The target is RNA polymerase subunit sigma.

Target sequence: MGPIFNRYKKKKQIEKSKNLLSELIQEEYEKMFRVTMNYVHNKEEALDVMQDSFHKALAAIEQGKEIERFSAWFYRILIRTAIDAWRKQKRNQSETLEEETIQLAHTMDDSLTDLHGIIEGIDSPEKEILILHFFEGFRLKEIAEILDLNENTVKTKMYRTLNQLRKILQ

Starting binder sequence: MDDWEKYADDPNTPPQKEFRRAINRFFDLLDEDPEGARAAAREVARIYAEYKNGPLGLPFIVIYLLFPEQARRRIAARR

Computed backbone of the complex, before any changes:
């Protein structure tokens, strides 16, 4: 195959991927917003993270990246961007004023004290699996696509974490 | 057969959807209606207490444990 044919193929791939991105944004904008809001403080920051994610996705597409599972690929960009934004805010964040309101929502259950340590100690991808599955309602197959893992691996990782929690609860 | 395993695979049972709706209502009200947010918070706690010891308990406990960090992220940031 000659260099000119390869340039046509690359241009066609880029155009296809741009169309897929536009379609995904049109169809799932509200879901993207909710997912991002798990990590940032307010709607304005969530929109900024989403805009940054759209820009990162376009940049990768323009470089001719071949993308097989487009939706999962984009959500990976979105979630990484949101986590990075959260980490930057955490380093700069002063103590919040509304601890009383948080305490109303989270009435202390003394039986859960040991579980807080386990939850705080969970790393990626297990923590993302729990958030996406239980907090956002994603199915395990969807999570596997988002995280680029085998579905059985996602299930095994989730069950291992849940079993740790169960043992403490008796 | 262990009912926890069956319910762990399905995050969208009617009780879990109701719980998440209460949580999302709390988040929606947090900045603009503090009294409404307090009422939503009591509803979150009520639903948690209802289900924490039943066959759906583990999913509710996981959500409840993650909730404070998610709530702090939703509260107004410093300026």
């Amino acid at each position: 195959m000659g260099p000119i044919f390869n340039r046509y193929k690359k241009k066609k791939q880029i155009e296809k991927s741009k169309n897929l991105l536009s379609e995904l944004i049109q169809e799932e904008y509200e879901k993207m917003f909710r997912v991002t809001m798990n990590y940032v403080h307010n709607k304005e920051e969530a929109l900024d993270v989403m805009q940054d994610s759209f820009h990162k996705a376009l940049a990768a597409i323009e470089q001719g990246k071949e993308i097989e599972r487009f939706s999962a690929w984009f959500y990976r960009i979105l979630i990484r961007t949101a986590i990075d934004a959260w980490r930057k805010q955490k380093r700069n964040q002063s103590e919040t004023l509304e601890e009383e309101t948080i305490q109303l929502a989270h009435t202390m259950d003394d039986s859960l004290t040991d579980l807080h340590g386990i939850i705080e100690g969970i790393d990626s991808p297990e923590k993302e699996i729990l958030i996406l599955h239980f907090f956002e309602g994603f199915r395990l197959k969807e999570i596997a696509e988002i995280l680029d893992l085998n579905e059985n691996t996602v299930k095994t990782k989730m069950y291992r974490t849940l079993n740790q929690l169960r043992k403490i609860l008796q | 057969m262990d009912d926890w395993e069956k319910y762990a695979d399905d995050p969208n049972t009617p009780p879990q959807k109701e719980f998440r709706r209460a949580i999302n209502r709390f988040f929606d009200l947090l900045d603009e209606d503090p009294e409404g947010a307090r009422a939503a918070a009591r509803e979150v706690a009520r639903i948690y207490a209802e289900y924490k010891n039943g066959p759906l308990g583990l999913p509710f406990i996981v959500i409840y444990l993650l909730f404070p960090e998610q709530a702090r992220r939703r509260i107004a940031a410093r300026r």

Nothing here is measured in a lab: all structures and outcomes are computed predictions.

Is a variant with phenylalanine in place of Leu66 and valine in place of Phe67 predicted to be a poorer binder than the starting design, the first baseline?

Result: No, it is predicted to be equivalent. Both positions lie in the binder's fourth helix. Phe66 keeps leucine's contacts with target Ile119 and Ile131, while position 67 moves from target Ala105 to Met108 and Phe135 as the pose shifts. Both remain hydrophobic, which may be enough for this nonpolar surface. The baseline stays.

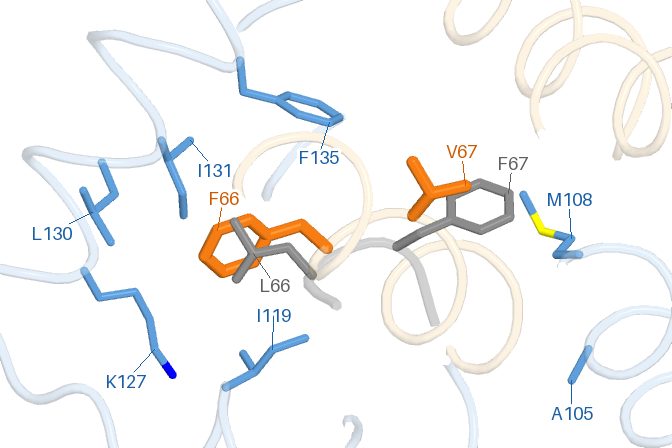
Phenylalanine in place of Leu66 and valine in place of Phe67, with old side chains gray, new ones orange, and target residues including Met108, Ile119 and Phe135 blue. Dashes in these pictures mark polar contacts in a single prediction; only those that persist from model to model count as bonds in the text.

Would a variant with lysine in place of Arg73 and serine in place of Arg74 hurt the binder's grip?

Result: Yes, it is expected to weaken binding. These fourth-helix arginines rest against target Trp86 and Met37, respectively. The variant cannot be placed reliably on the target, so no new contacts explain the loss, and neither change can be blamed alone. Both are dropped.

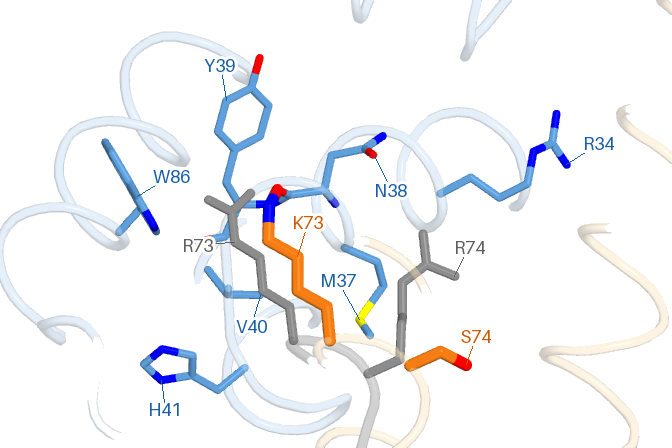
Lysine in place of Arg73 and serine in place of Arg74, with target Met37 and Trp86.

Evaluate lysine in place of Ile61 with histidine in place of Arg73: better binder, worse binder, or equivalent?

Result: A better binder, as modelled. In the fourth helix, Lys61 keeps isoleucine's contact with target Leu169 and adds a hydrogen bond to the backbone of neighbouring Gln170. Position 73 leaves target Trp86 to bond with the backbone of target Asn38. The pose also shifts, and neither change earns sole credit. Both enter the baseline.

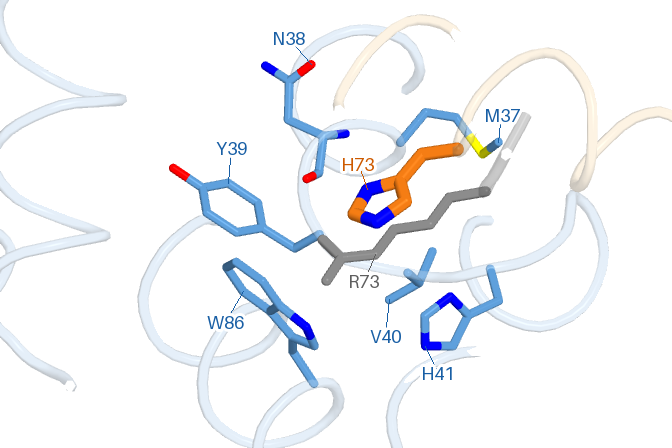
Histidine in place of Arg73, with target Asn38 and Trp86.

Does phenylalanine in place of Pro68 hurt binding?

Result: No, it is predicted to help greatly. Proline touches only target Met108, whereas phenylalanine also reaches Thr101, Leu104, Ala105, Thr113 and His116. The ring probably fills a vacant pocket, and removing proline may also steady the fourth helix. Phe68 is carried forward.

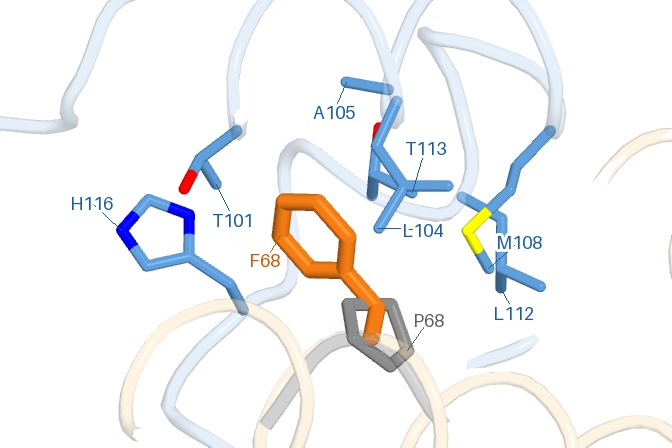
Phenylalanine in place of Pro68, with target Leu104, Met108 and His116.

Is the variant with serine in place of Ala8 and tryptophan in place of Asp9 a poorer binder than the baseline?

Result: Yes, it is predicted to be poorer. In the first helix, Asp9 forms a salt bridge with target Lys155 and a hydrogen bond with Tyr159; tryptophan instead lies against target His133 and Phe134. Position 8 loses its backbone hydrogen bond to His133. The new packing probably cannot repay these polar losses, though the changes are not tested separately. Neither is kept.

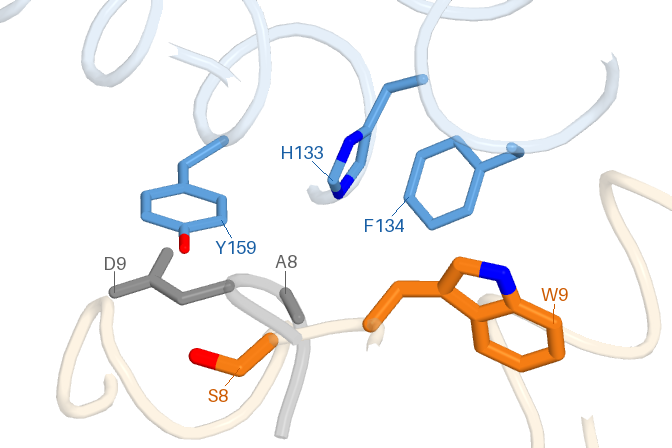
Serine in place of Ala8 and tryptophan in place of Asp9, the old binder overlaid on the new pose, with target His133, Phe134 and Tyr159.

Would arginine in place of Asn24 hurt the binder's grip?

Result: No, the predicted grip improves. Both side chains reach from the second helix to target Arg34, and arginine brings a like charge close, so the contacts do not readily explain the gain. Stacking of the two flat guanidinium groups is one possibility. Arg24 joins the baseline.

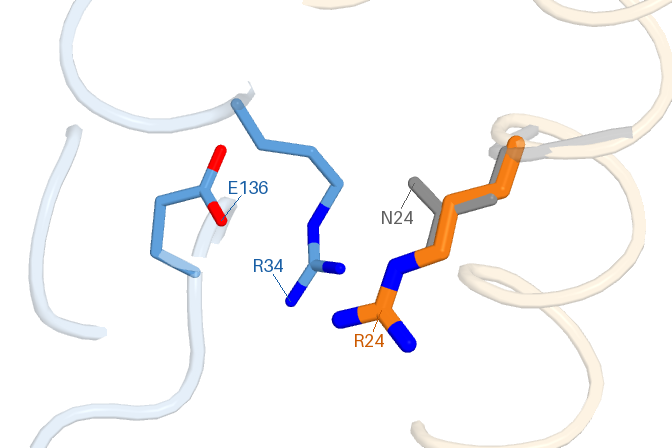
Arginine in place of Asn24, with target Arg34 and Glu136.

Evaluate serine in place of Glu69: better binder, worse binder, or equivalent?

Result: Equivalent, by prediction. Glu69, in the fourth helix, hydrogen-bonds to the target backbone from Gly117 to Glu120, but sits near Glu120's negative charge. Serine bonds only to Glu120. Relief from repulsion may offset the lost bonds. The baseline keeps Glu69.

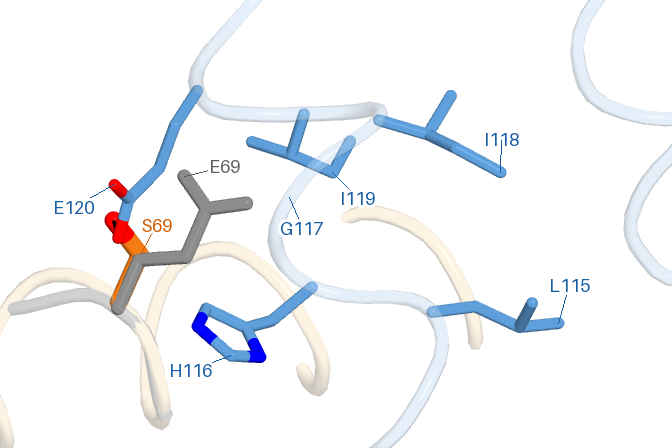
Serine in place of Glu69, with target Gly117 through Glu120.

Does leucine in place of Ala41 hurt binding?

Result: Yes, it hurts predicted binding. Ala41, in the third helix, just grazes target Leu104 and Thr107. Leucine presses against Leu104, while binder Phe26 loses that contact and binder Tyr64 loses its hydrogen bond to the backbone of target Met108. The added bulk probably disturbs the surrounding fit, despite some new contacts. Alanine stays.

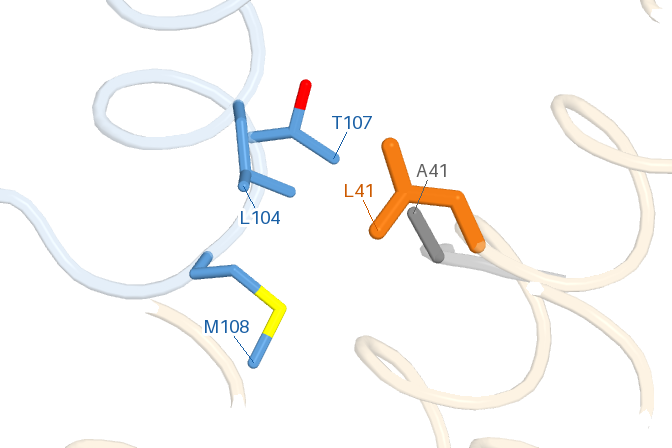
Leucine in place of Ala41, with target Leu104, Thr107 and Met108.

Is the variant with tryptophan in place of Leu66 a poorer binder than the baseline?

Result: No, it is modelled as equivalent. Tryptophan retains the contacts with target Ile119, Ile131 and Phe135, reaches Glu120 and hydrogen-bonds to Asn38. Leucine apparently covers this hydrophobic patch well enough already, and it remains.

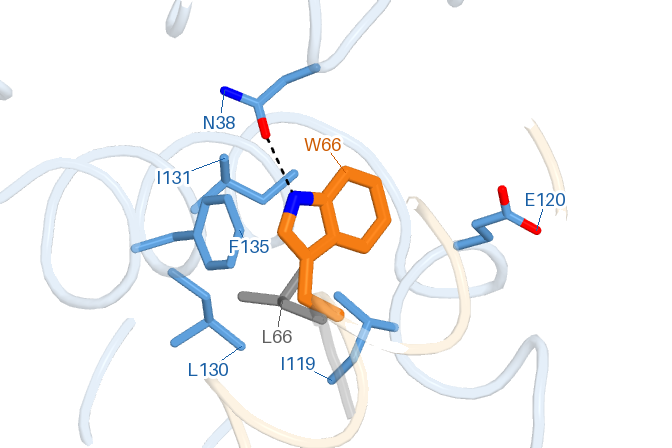
Tryptophan in place of Leu66, with target Asn38, Ile119, Ile131 and Phe135.

Would aspartate in place of Glu69 hurt the binder's grip?

Result: No, binding is expected to hold steady. The shorter acid touches target Ile119 and loses the backbone hydrogen bonds, yet stays near target Glu120. With the repulsion still present, this suggests that those bonds add little overall. The baseline is unchanged.

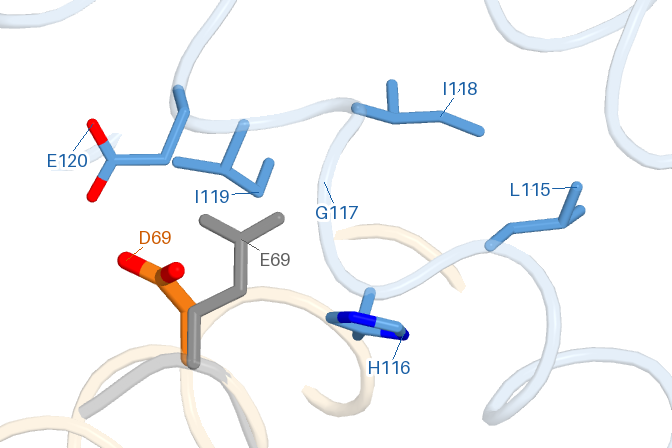
Aspartate in place of Glu69, with target Ile119 and Glu120.

Evaluate serine in place of Ala41: better binder, worse binder, or equivalent?

Result: Equivalent in predicted binding. Like alanine, serine only brushes target Leu104 and Thr107. Set beside leucine's result, this suggests that size matters more here than polarity. Ala41 is retained.

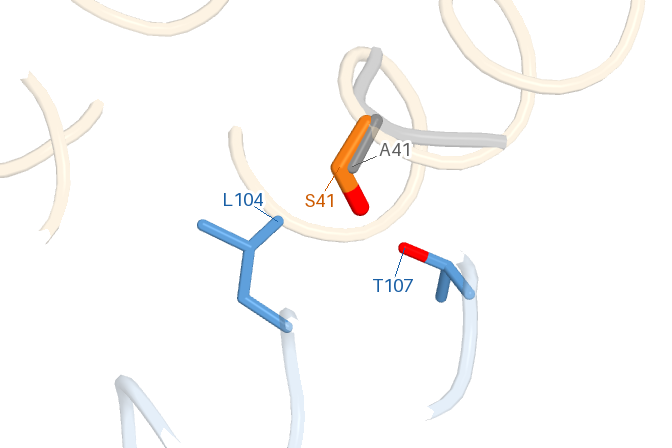
Serine in place of Ala41, with target Leu104 and Thr107.

Does glutamine in place of Lys52 hurt binding?

Result: No, computed binding is essentially unchanged. In this baseline the third-helix lysine has no lasting contact with the target, and glutamine makes none either, so there is probably little to lose. Lys52 stays.

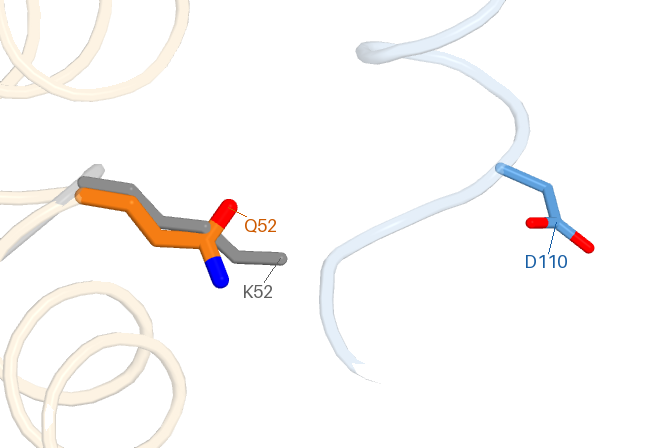
Glutamine in place of Lys52, with target Asp110.

Is the variant with tyrosine in place of His73 a poorer binder than the baseline?

Result: No, the prediction is an equivalent binder. Either ring rests against target His41 and hydrogen-bonds to target Glu120, so the two polar aromatics seem to do the same job. Tyrosine is not adopted.

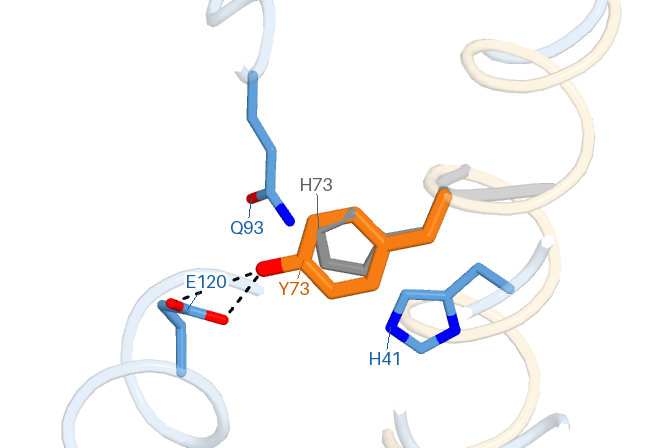
Tyrosine in place of His73, with target His41 and Glu120.

Would lysine in place of Arg24 hurt the binder's grip?

Result: Yes, it is predicted to weaken binding. Lysine gains a salt bridge with target Glu30 but gives up the contact with target Arg34. Positive charge alone appears insufficient: arginine's broad, flat end may lie against Arg34 better than either lysine's amine or asparagine's small amide. Arg24 remains.

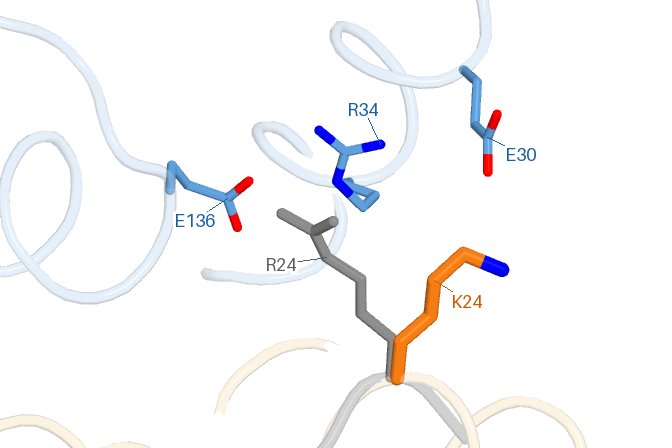
Lysine in place of Arg24, with target Glu30 and Arg34.

Evaluate tyrosine in place of Phe26 with arginine in place of His73: better binder, worse binder, or equivalent?

Result: A better binder, as computed. Tyr26, in the second helix, touches target Leu104 just as phenylalanine does. Arg73 keeps the contact with target His41, turns histidine's hydrogen bond with Glu120 into a salt bridge, and bonds to the backbone of target Asn38. The charge pairing plausibly helps, but neither change is isolated. Both are kept.

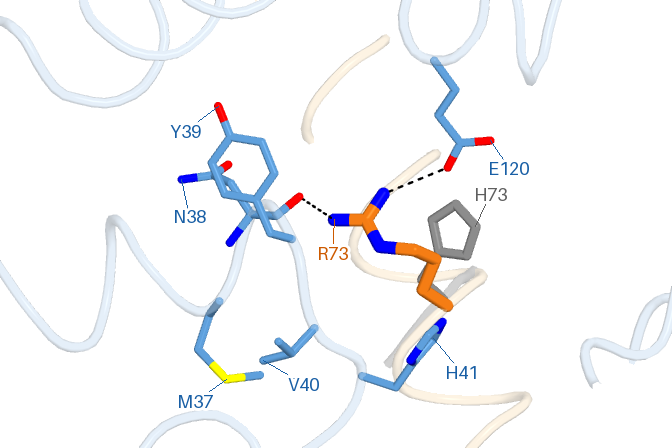
Arginine in place of His73, with target Asn38, His41 and Glu120.

This variant is the best overall and is predicted to bind far better than the starting design. It carries Arg24, Tyr26, Lys61 and Phe68, with position 73 back to its original arginine.

Final binder sequence: MDDWEKYADDPNTPPQKEFRRAIRRYFDLLDEDPEGARAAAREVARIYAEYKNGPLGLPFKVIYLLFFEQARRRIAARR

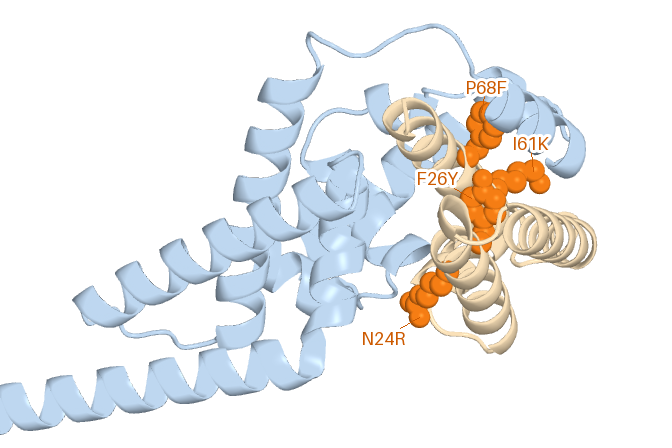
The final complex, with the target pale blue, the binder pale orange, and side chains that differ from the start as orange spheres.

The predictions favor a binder whose fourth helix presents a broad hydrophobic face. The largest gain comes from an aromatic ring at position 68, set among target Leu104, Met108 and His116. Binder Val62, Ile63, Leu65 and Leu66 cover the patch around target Ile119, Phe134 and Phe135, where a larger ring at 66 is tolerated without benefit.

Around that core, they favor arginine at 24 against target Arg34, a small residue at 41, and Ala8 with Asp9 to preserve the polar links to target His133, Lys155 and Tyr159. Lys61, Tyr26 and an Arg73 facing target Glu120 are supported only as parts of paired changes. Positions 52 and 69 accept the polar alternatives tried. The changes to avoid, on these predictions, are bulk at 41, lysine at 24, serine at 8 combined with tryptophan at 9, and lysine at 73 combined with serine at 74.